Interviewer: The starting design is a nanobody against a bacterial acyl-CoA thioester hydrolase.

Target: MSIKLNKDEYKIFYPMQTRWADNDIYGHVNNVQYYAYFDSAVNRYLIEKGGLNIHDDGIVGFVVESKCQYFSPIAYPQTIHIGLRVLRLGNSSVTYEIGIFVEGETLPSAQGHFVHVFVDKQTNKSTAIPKNIHTALNMIQID

Starting design: QVQLVESGGGLVQPGRSLRLSCAASGYTISRYAVAWYRQAPGKQRELVASITSGGSTDYADSVKGRFTISRDNGKNTVYLQMNSLKPEDTAVYYCNVVFPDYWGQGTQVTVSS

Predicted starting complex, target first:
């Protein structure tokens, strides 16, 4: 089911400038680059709001599933906005929904999801989401 | 011009209560999550409590059962009721709207005999 989520459906946005190098030979941002946009927005949220310390934390979120649907191309030098929300928040896992919007647009050029499972780096087993991160993720969960 | 203004801090004895307010102007906060953070001297800022636009709340373990976050969208204001205060609750308390990431100036809470 390919329902486009309007900009109003997302809980936070990160602006991002597309780069010359993001375009492929056909003049548009390569589809692989969209996952880099997703990853950047998710990790920025975890660091800035969740207090994730990438150098000191023994628990890390691993992407176990990703999906991107492409509705219209984007290209350098457009400015895009990456919308983020949490669809499901469990004890050890979270499903993010992500939308890519060209500046000034209310319908997405692309949308998708990431699923993180939080893992103890020493044991390599799934573990509870750290409380500070869980609380931050709850702030952007769907109603 | 967007402003978030915290109030209600002060010096109190252990075991007492305070109620912090975060009043927003220039921006309607009802659509977004609001959080209280605190920062004690020499420590990193920590998330204390959050409330979503739908009213769902969450708390740090250190304050759960003692602190209650609430919102009054009609007054464009978020509150933090702090009961059974302890010396370790001493910090500057900050209000934050998750998007577009506005912060207040902070209000000092000091819990001391």
């Amino acid at each position: 089911m390919s329902i486009k989520l309007n900009k109003d459906e997302y809980k936070i946005f990160y602006p991002m400038q597309t780069r010359w190098a993001d375009n492929d030979i056909y003049g548009h941002v390569n589809n692989v680059q969209y996952y880099a946009y997703f990853d950047s927005a998710v990790n920025r949220y975890l660091i800035e709001k969740g207090g994730l310390n990438i150098h000191d934390d023994g628990i890390v979120g691993f992407v176990v599933e990703s999906k991107c649907q492409y509705f219209s191309p984007i290209a350098y030098p457009q400015t895009i906005h990456i919308g983020l929300r949490v669809l499901r928040l469990g004890n050890s896992s979270v499903t993010y929904e992500i939308g890519i919007f060209v500046e000034g647009e209310t319908l997405p050029s692309a949308q998708g999801h990431f699923v993180h499972v939080f893992v103890d780096k020493q044991t390599n087993k799934s573990t509870a989401i750290p409380k500070n991160i869980h609380t931050a993720l709850n702030m952007i969960q769907i109603d | 011009q967007v402003q978030l203004v915290e109030s209600g801090g002060g010096l109190v004895q252990p075991g007492r209560s305070l109620r912090l307010s975060c009043a927003a102007s220039g921006y309607t906060i009802s659509r977004y999550a609001v959080a209280w953070y605190r920062q004690a001297p020499g420590k990193q800022r920590e998330l204390v409590a959050s409330i979503t636009s739908g009213g769902s709340t969450d708390y740090a373990d250190s304050v759960k059962g003692r602190f209650t976050i609430s919102r009054d969208n009609g007054k464009n204001t978020v509150y933090l009721q702090m009961n059974s205060l302890k010396p370790e609750d001493t910090a500057v308390y900050y209000c934050n709207v998750v998007f577009p990431d506005y912060w207040g100036q902070g209000t000092q809470v000091t819990v001391s005999s």

How does it sit?

Designer: The binder's CDR1 and CDR2 meet target Met139 and nearby residues, with CDR2 reaching the terminal Asp143. CDR3 lies against target Ile12, Phe13 and Lys49. Numbering is sequential along each chain, not by an antibody scheme. All structures and outcomes here come from computed predictions, not measurements.

Interviewer: What does Val98Tyr do?

Designer: Val98 in CDR3 grazes target Lys11, Ile12, Tyr45, Lys49, Met139 and Ile140. With tyrosine, the modelled interface deteriorates sharply. No reliable pose emerges, perhaps because this enclosed spot cannot hold a large ring.

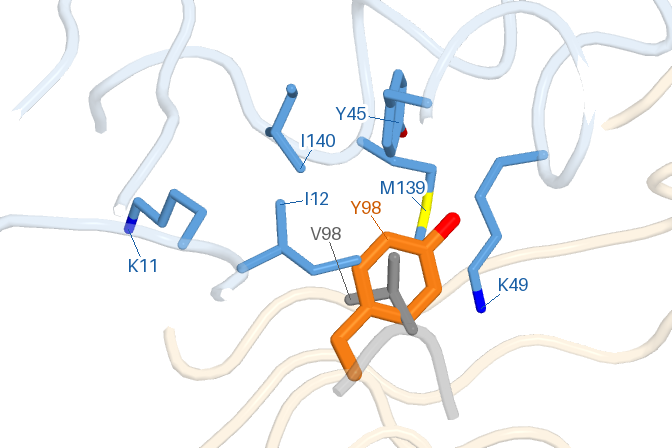
Val98Tyr near target Ile12, Tyr45, Lys49 and Met139, with the old side chain gray, the new one orange and target residues blue. These views use one predicted model apiece and draw its polar contacts as dashes; the description keeps to bonds found in a majority of the models.

Interviewer: And Ala33Val?

Designer: Ala33 in CDR1 rests against target Met139. This design is a poorer predicted binder than the start. Its placement is uncertain; valine's extra methyl groups may crowd the methionine.

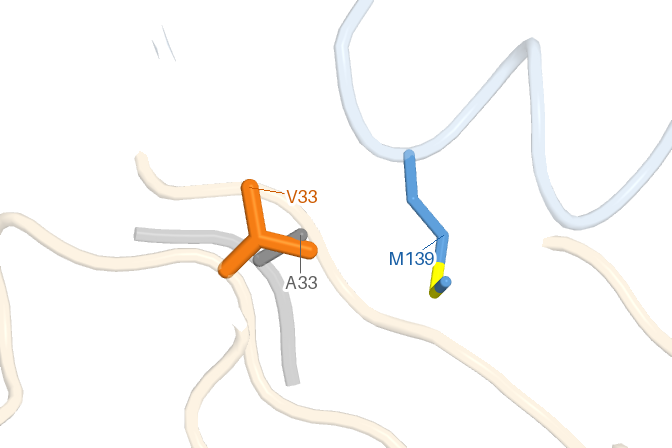
Ala33Val beside target Met139.

Interviewer: What about Asp58Leu?

Designer: Asp58 in CDR2 forms a salt bridge with target Lys131, hydrogen-bonds to His134 and Thr135, and leans on Thr135. The modelled interface improves, making this the best design so far.

Leucine lies against target Thr135 and Asn138. Elsewhere, binder Asp61 takes over the salt bridge, Ser53 hydrogen-bonds to target Lys11, and the Gly54 backbone to target Asp143. Binder Tyr37 loses its bond to the target Lys49 backbone, and Leu47 its contact with target Ala136. Nonpolar packing may suit this helix face and let the binder settle differently.

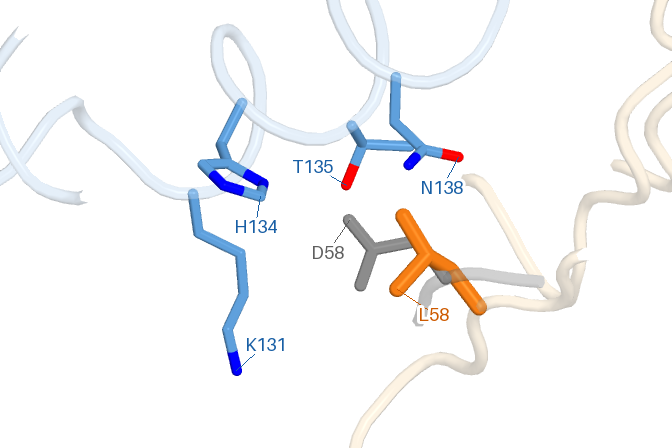
Asp58Leu with target Lys131, His134, Thr135 and Asn138.

Interviewer: With Leu58 carried forward, what does Gly54Lys do?

Designer: Gly54 in CDR2 makes that backbone bond to target Asp143. Lysine gives a far poorer predicted binder, with no dependable pose. Despite the favorable charge, the loop may need glycine's small size or flexibility.

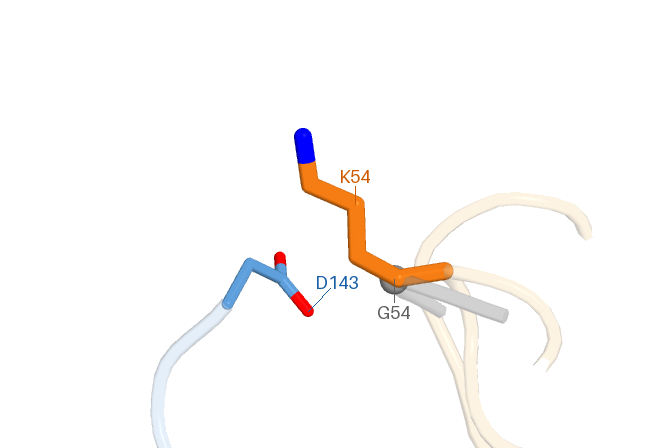
Gly54Lys near target Asp143.

Interviewer: How does Thr52Glu fare?

Designer: Thr52 in CDR2 only brushes target Asn138 and Met139 in the best design so far. The modelled interface deteriorates greatly. The binder cannot be placed reliably; a longer, charged side chain may fit poorly against the end of the helix.

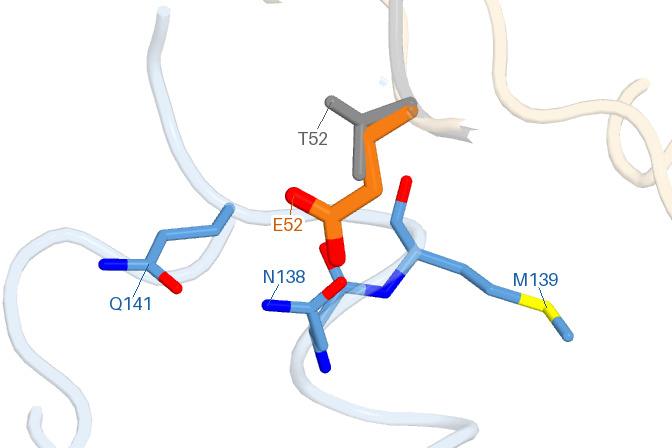
Thr52Glu laid onto the earlier design's pose, with target Asn138, Met139 and Gln141.

Interviewer: And Ser50Met?

Designer: Ser50 in CDR2 sits against target Met139. The result is a much poorer predicted binder, without a convincing pose. Pairing two methionines is chemically reasonable, but there is probably too little room.

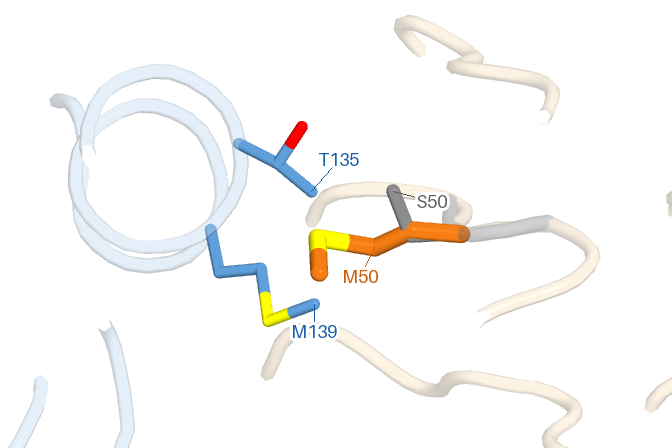
Ser50Met laid onto the earlier design's pose, with target Thr135 and Met139.

Interviewer: What happens with Phe99Ile?

Designer: Phe99 in CDR3 covers Ile12 and Phe13 on a target strand. With isoleucine, the modelled interface deteriorates severely, and the pose is unresolved. Hydrophobicity alone seems insufficient, as a branched side chain lacks the ring's flat face.

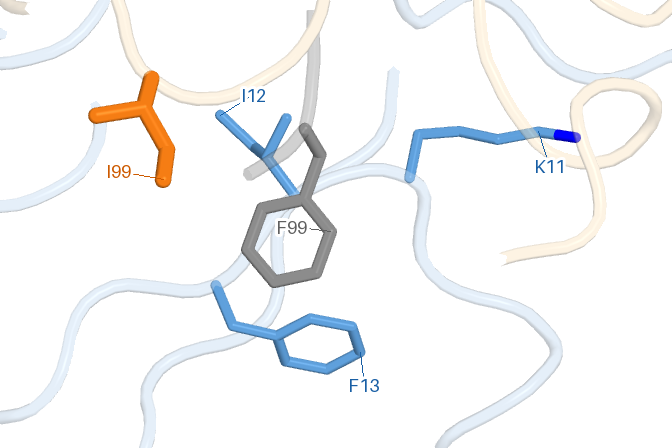
Phe99Ile laid onto the earlier design's pose, with target Lys11, Ile12 and Phe13.

Interviewer: What about Asp101Lys?

Designer: Asp101 in CDR3 forms a salt bridge with target Lys49. Reversing the charge makes a far poorer predicted binder. No trustworthy pose appears, plausibly because attraction becomes repulsion.

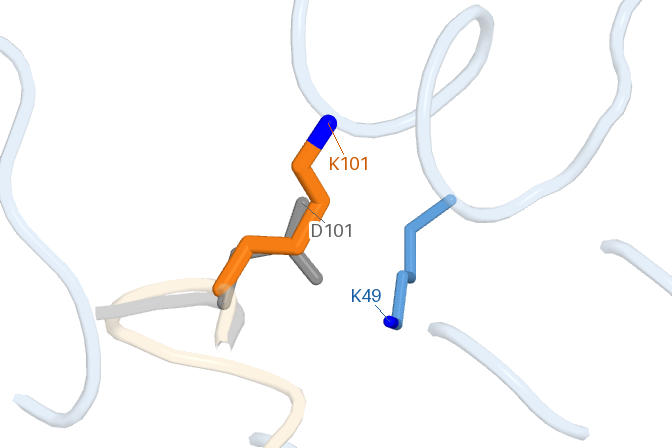
Asp101Lys laid onto the earlier design's pose, with target Lys49.

Interviewer: And Ala33Leu?

Designer: Ala33 still touches target Met139. The modelled interface deteriorates sharply, leaving no clear placement. Taken with valine, this suggests that the space suits only a small side chain.

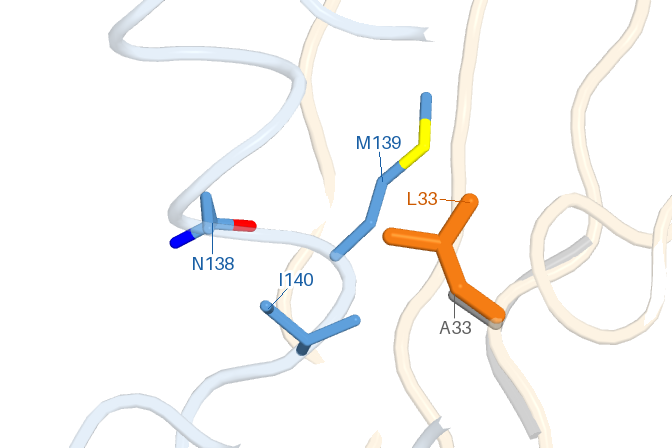
Ala33Leu laid onto the earlier design's pose, with target Asn138, Met139 and Ile140.

Interviewer: How does Gly54Asn do?

Designer: Gly54 holds target Asp143 through its backbone. This design is a poorer predicted binder. Asparagine rests against Asp143, but the backbone hydrogen bond is gone, which may account for the loss.

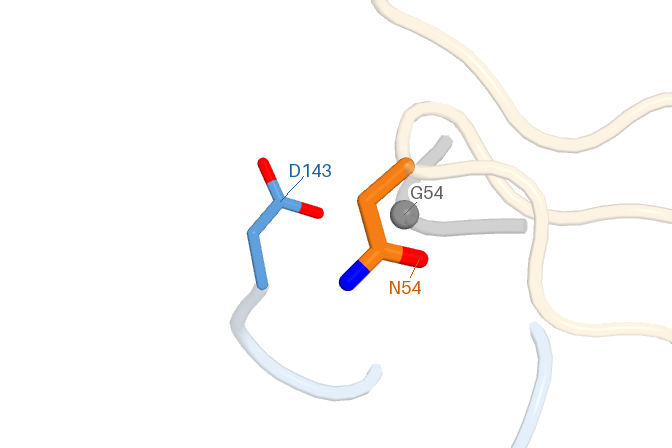
Gly54Asn beside target Asp143.

Interviewer: And Gly54Tyr?

Designer: Starting again from glycine and its bond to target Asp143, the modelled interface deteriorates greatly. The pose is uncertain. Positive, polar and aromatic replacements all lose ground, so the loop probably depends on glycine, with bulkier residues costing more.

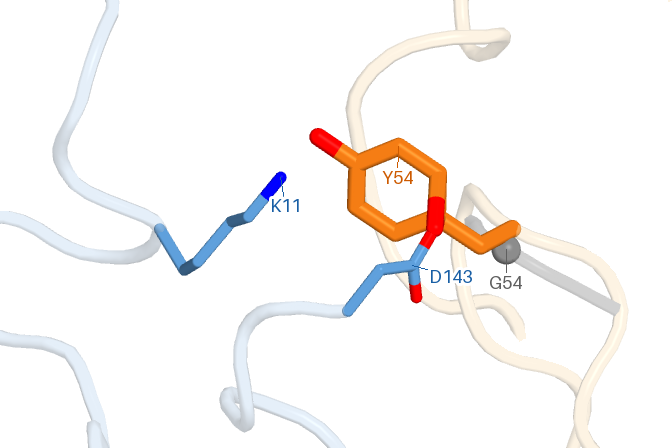
Gly54Tyr with target Lys11 and Asp143.

Interviewer: What does Phe99Gln do?

Designer: It replaces the ring lying on target Ile12 and Phe13. That gives a much poorer predicted binder, with no reliable arrangement. A flexible polar amide is probably a weak match for this nonpolar patch.

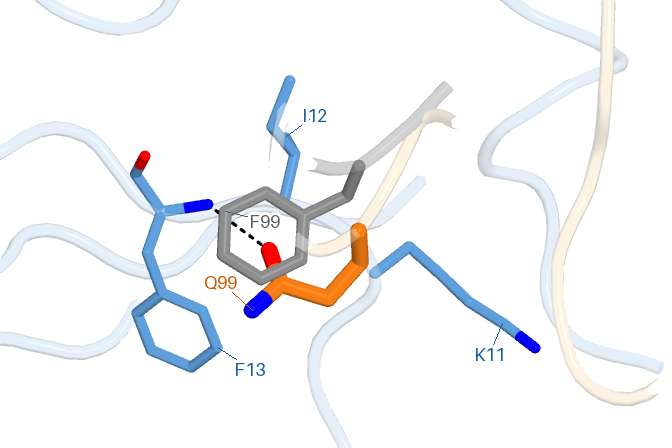
Phe99Gln near target Lys11, Ile12 and Phe13.

Interviewer: And Phe99Tyr?

Designer: The same phenylalanine, against target Ile12 and Phe13, gains a hydroxyl. The modelled interface improves, and this becomes the best design so far. Tyrosine keeps both contacts, supporting a preference for an aromatic ring. The contacts do not explain why the hydroxyl helps.

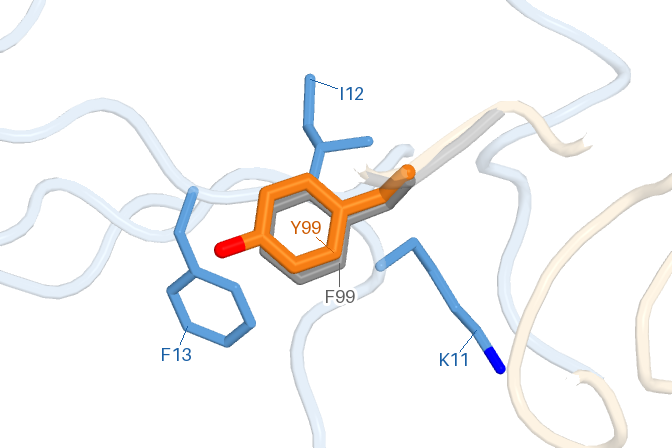
Phe99Tyr near target Lys11, Ile12 and Phe13.

Interviewer: With Leu58 and Tyr99 in place, what about Thr52Ser?

Designer: Thr52 has only light contact with target Asn138 and Met139. Serine makes a far poorer predicted binder. It just grazes target Asp143, and such faint contacts do not explain so large a loss. Since glutamate also fares badly, threonine's compact, branched shape may support the loop.

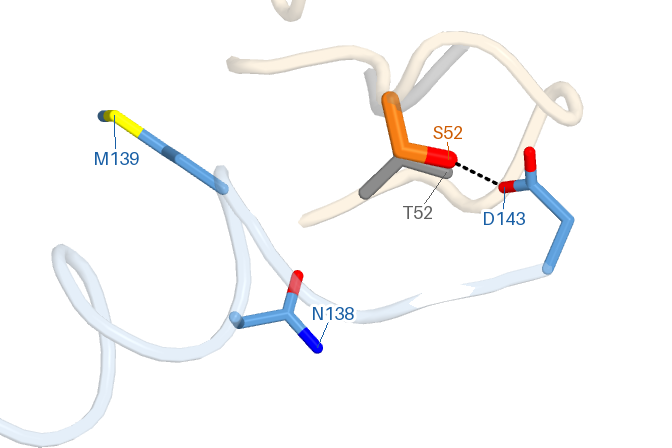
Thr52Ser with target Asn138, Met139 and Asp143.

Interviewer: How does Ser56Arg fare?

Designer: Ser56 in CDR2 has no consistent contact with the target. With arginine, the modelled interface improves, and the mutation is kept. Arg56 forms a salt bridge with target Asp143 and hydrogen-bonds to the backbones of Asn138, Gln141 and Ile142. Its length and guanidinium group likely suit this acidic tail and its backbone carbonyls. That apparently outweighs losing the binder's Ser53 bond to target Lys11 and its Leu58 contact with target Thr135.

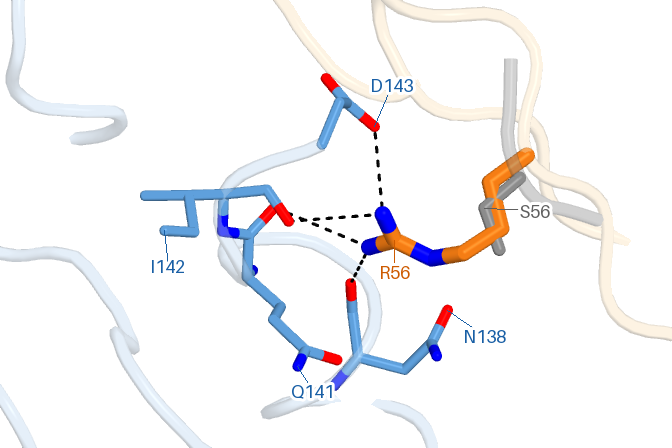
Ser56Arg with target Asn138, Gln141, Ile142 and Asp143.

Interviewer: Which design is best overall?

Designer: Asp58Leu + Phe99Tyr + Ser56Arg, a far better predicted binder than the start, with a confidently modelled interface.

Final design: QVQLVESGGGLVQPGRSLRLSCAASGYTISRYAVAWYRQAPGKQRELVASITSGGRTLYADSVKGRFTISRDNGKNTVYLQMNSLKPEDTAVYYCNVVYPDYWGQGTQVTVSS

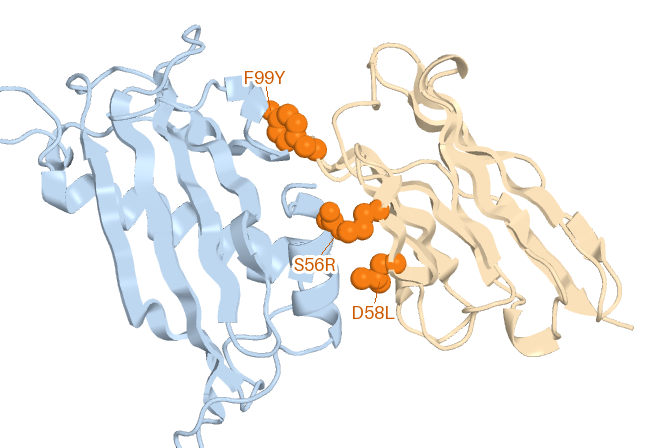
The final complex, with the target pale blue, the binder pale orange and the side chains changed from the start as orange spheres.

Interviewer: What does this target want from a binder?

Designer: The predictions favor a CDR2 that grips the target's tail. Arg56 pairs with target Asp143, while binder Thr52, Ser53 and the Gly54 backbone hydrogen-bond to it. Nearby, they favor leucine at 58 against target Asn138, with binder Asp61 meeting target Lys131.

In CDR3, they favor an aromatic ring at 99, preferably tyrosine, over target Ile12 and Phe13, and an acidic residue at 101 facing target Lys49. Around target Met139, they favor compact binder residues: Ala33, Ser50 and Val98.

The changes to avoid, by these predictions, are added bulk around that methionine, replacing Gly54 or Thr52, removing the ring at 99, and a positive charge at 101.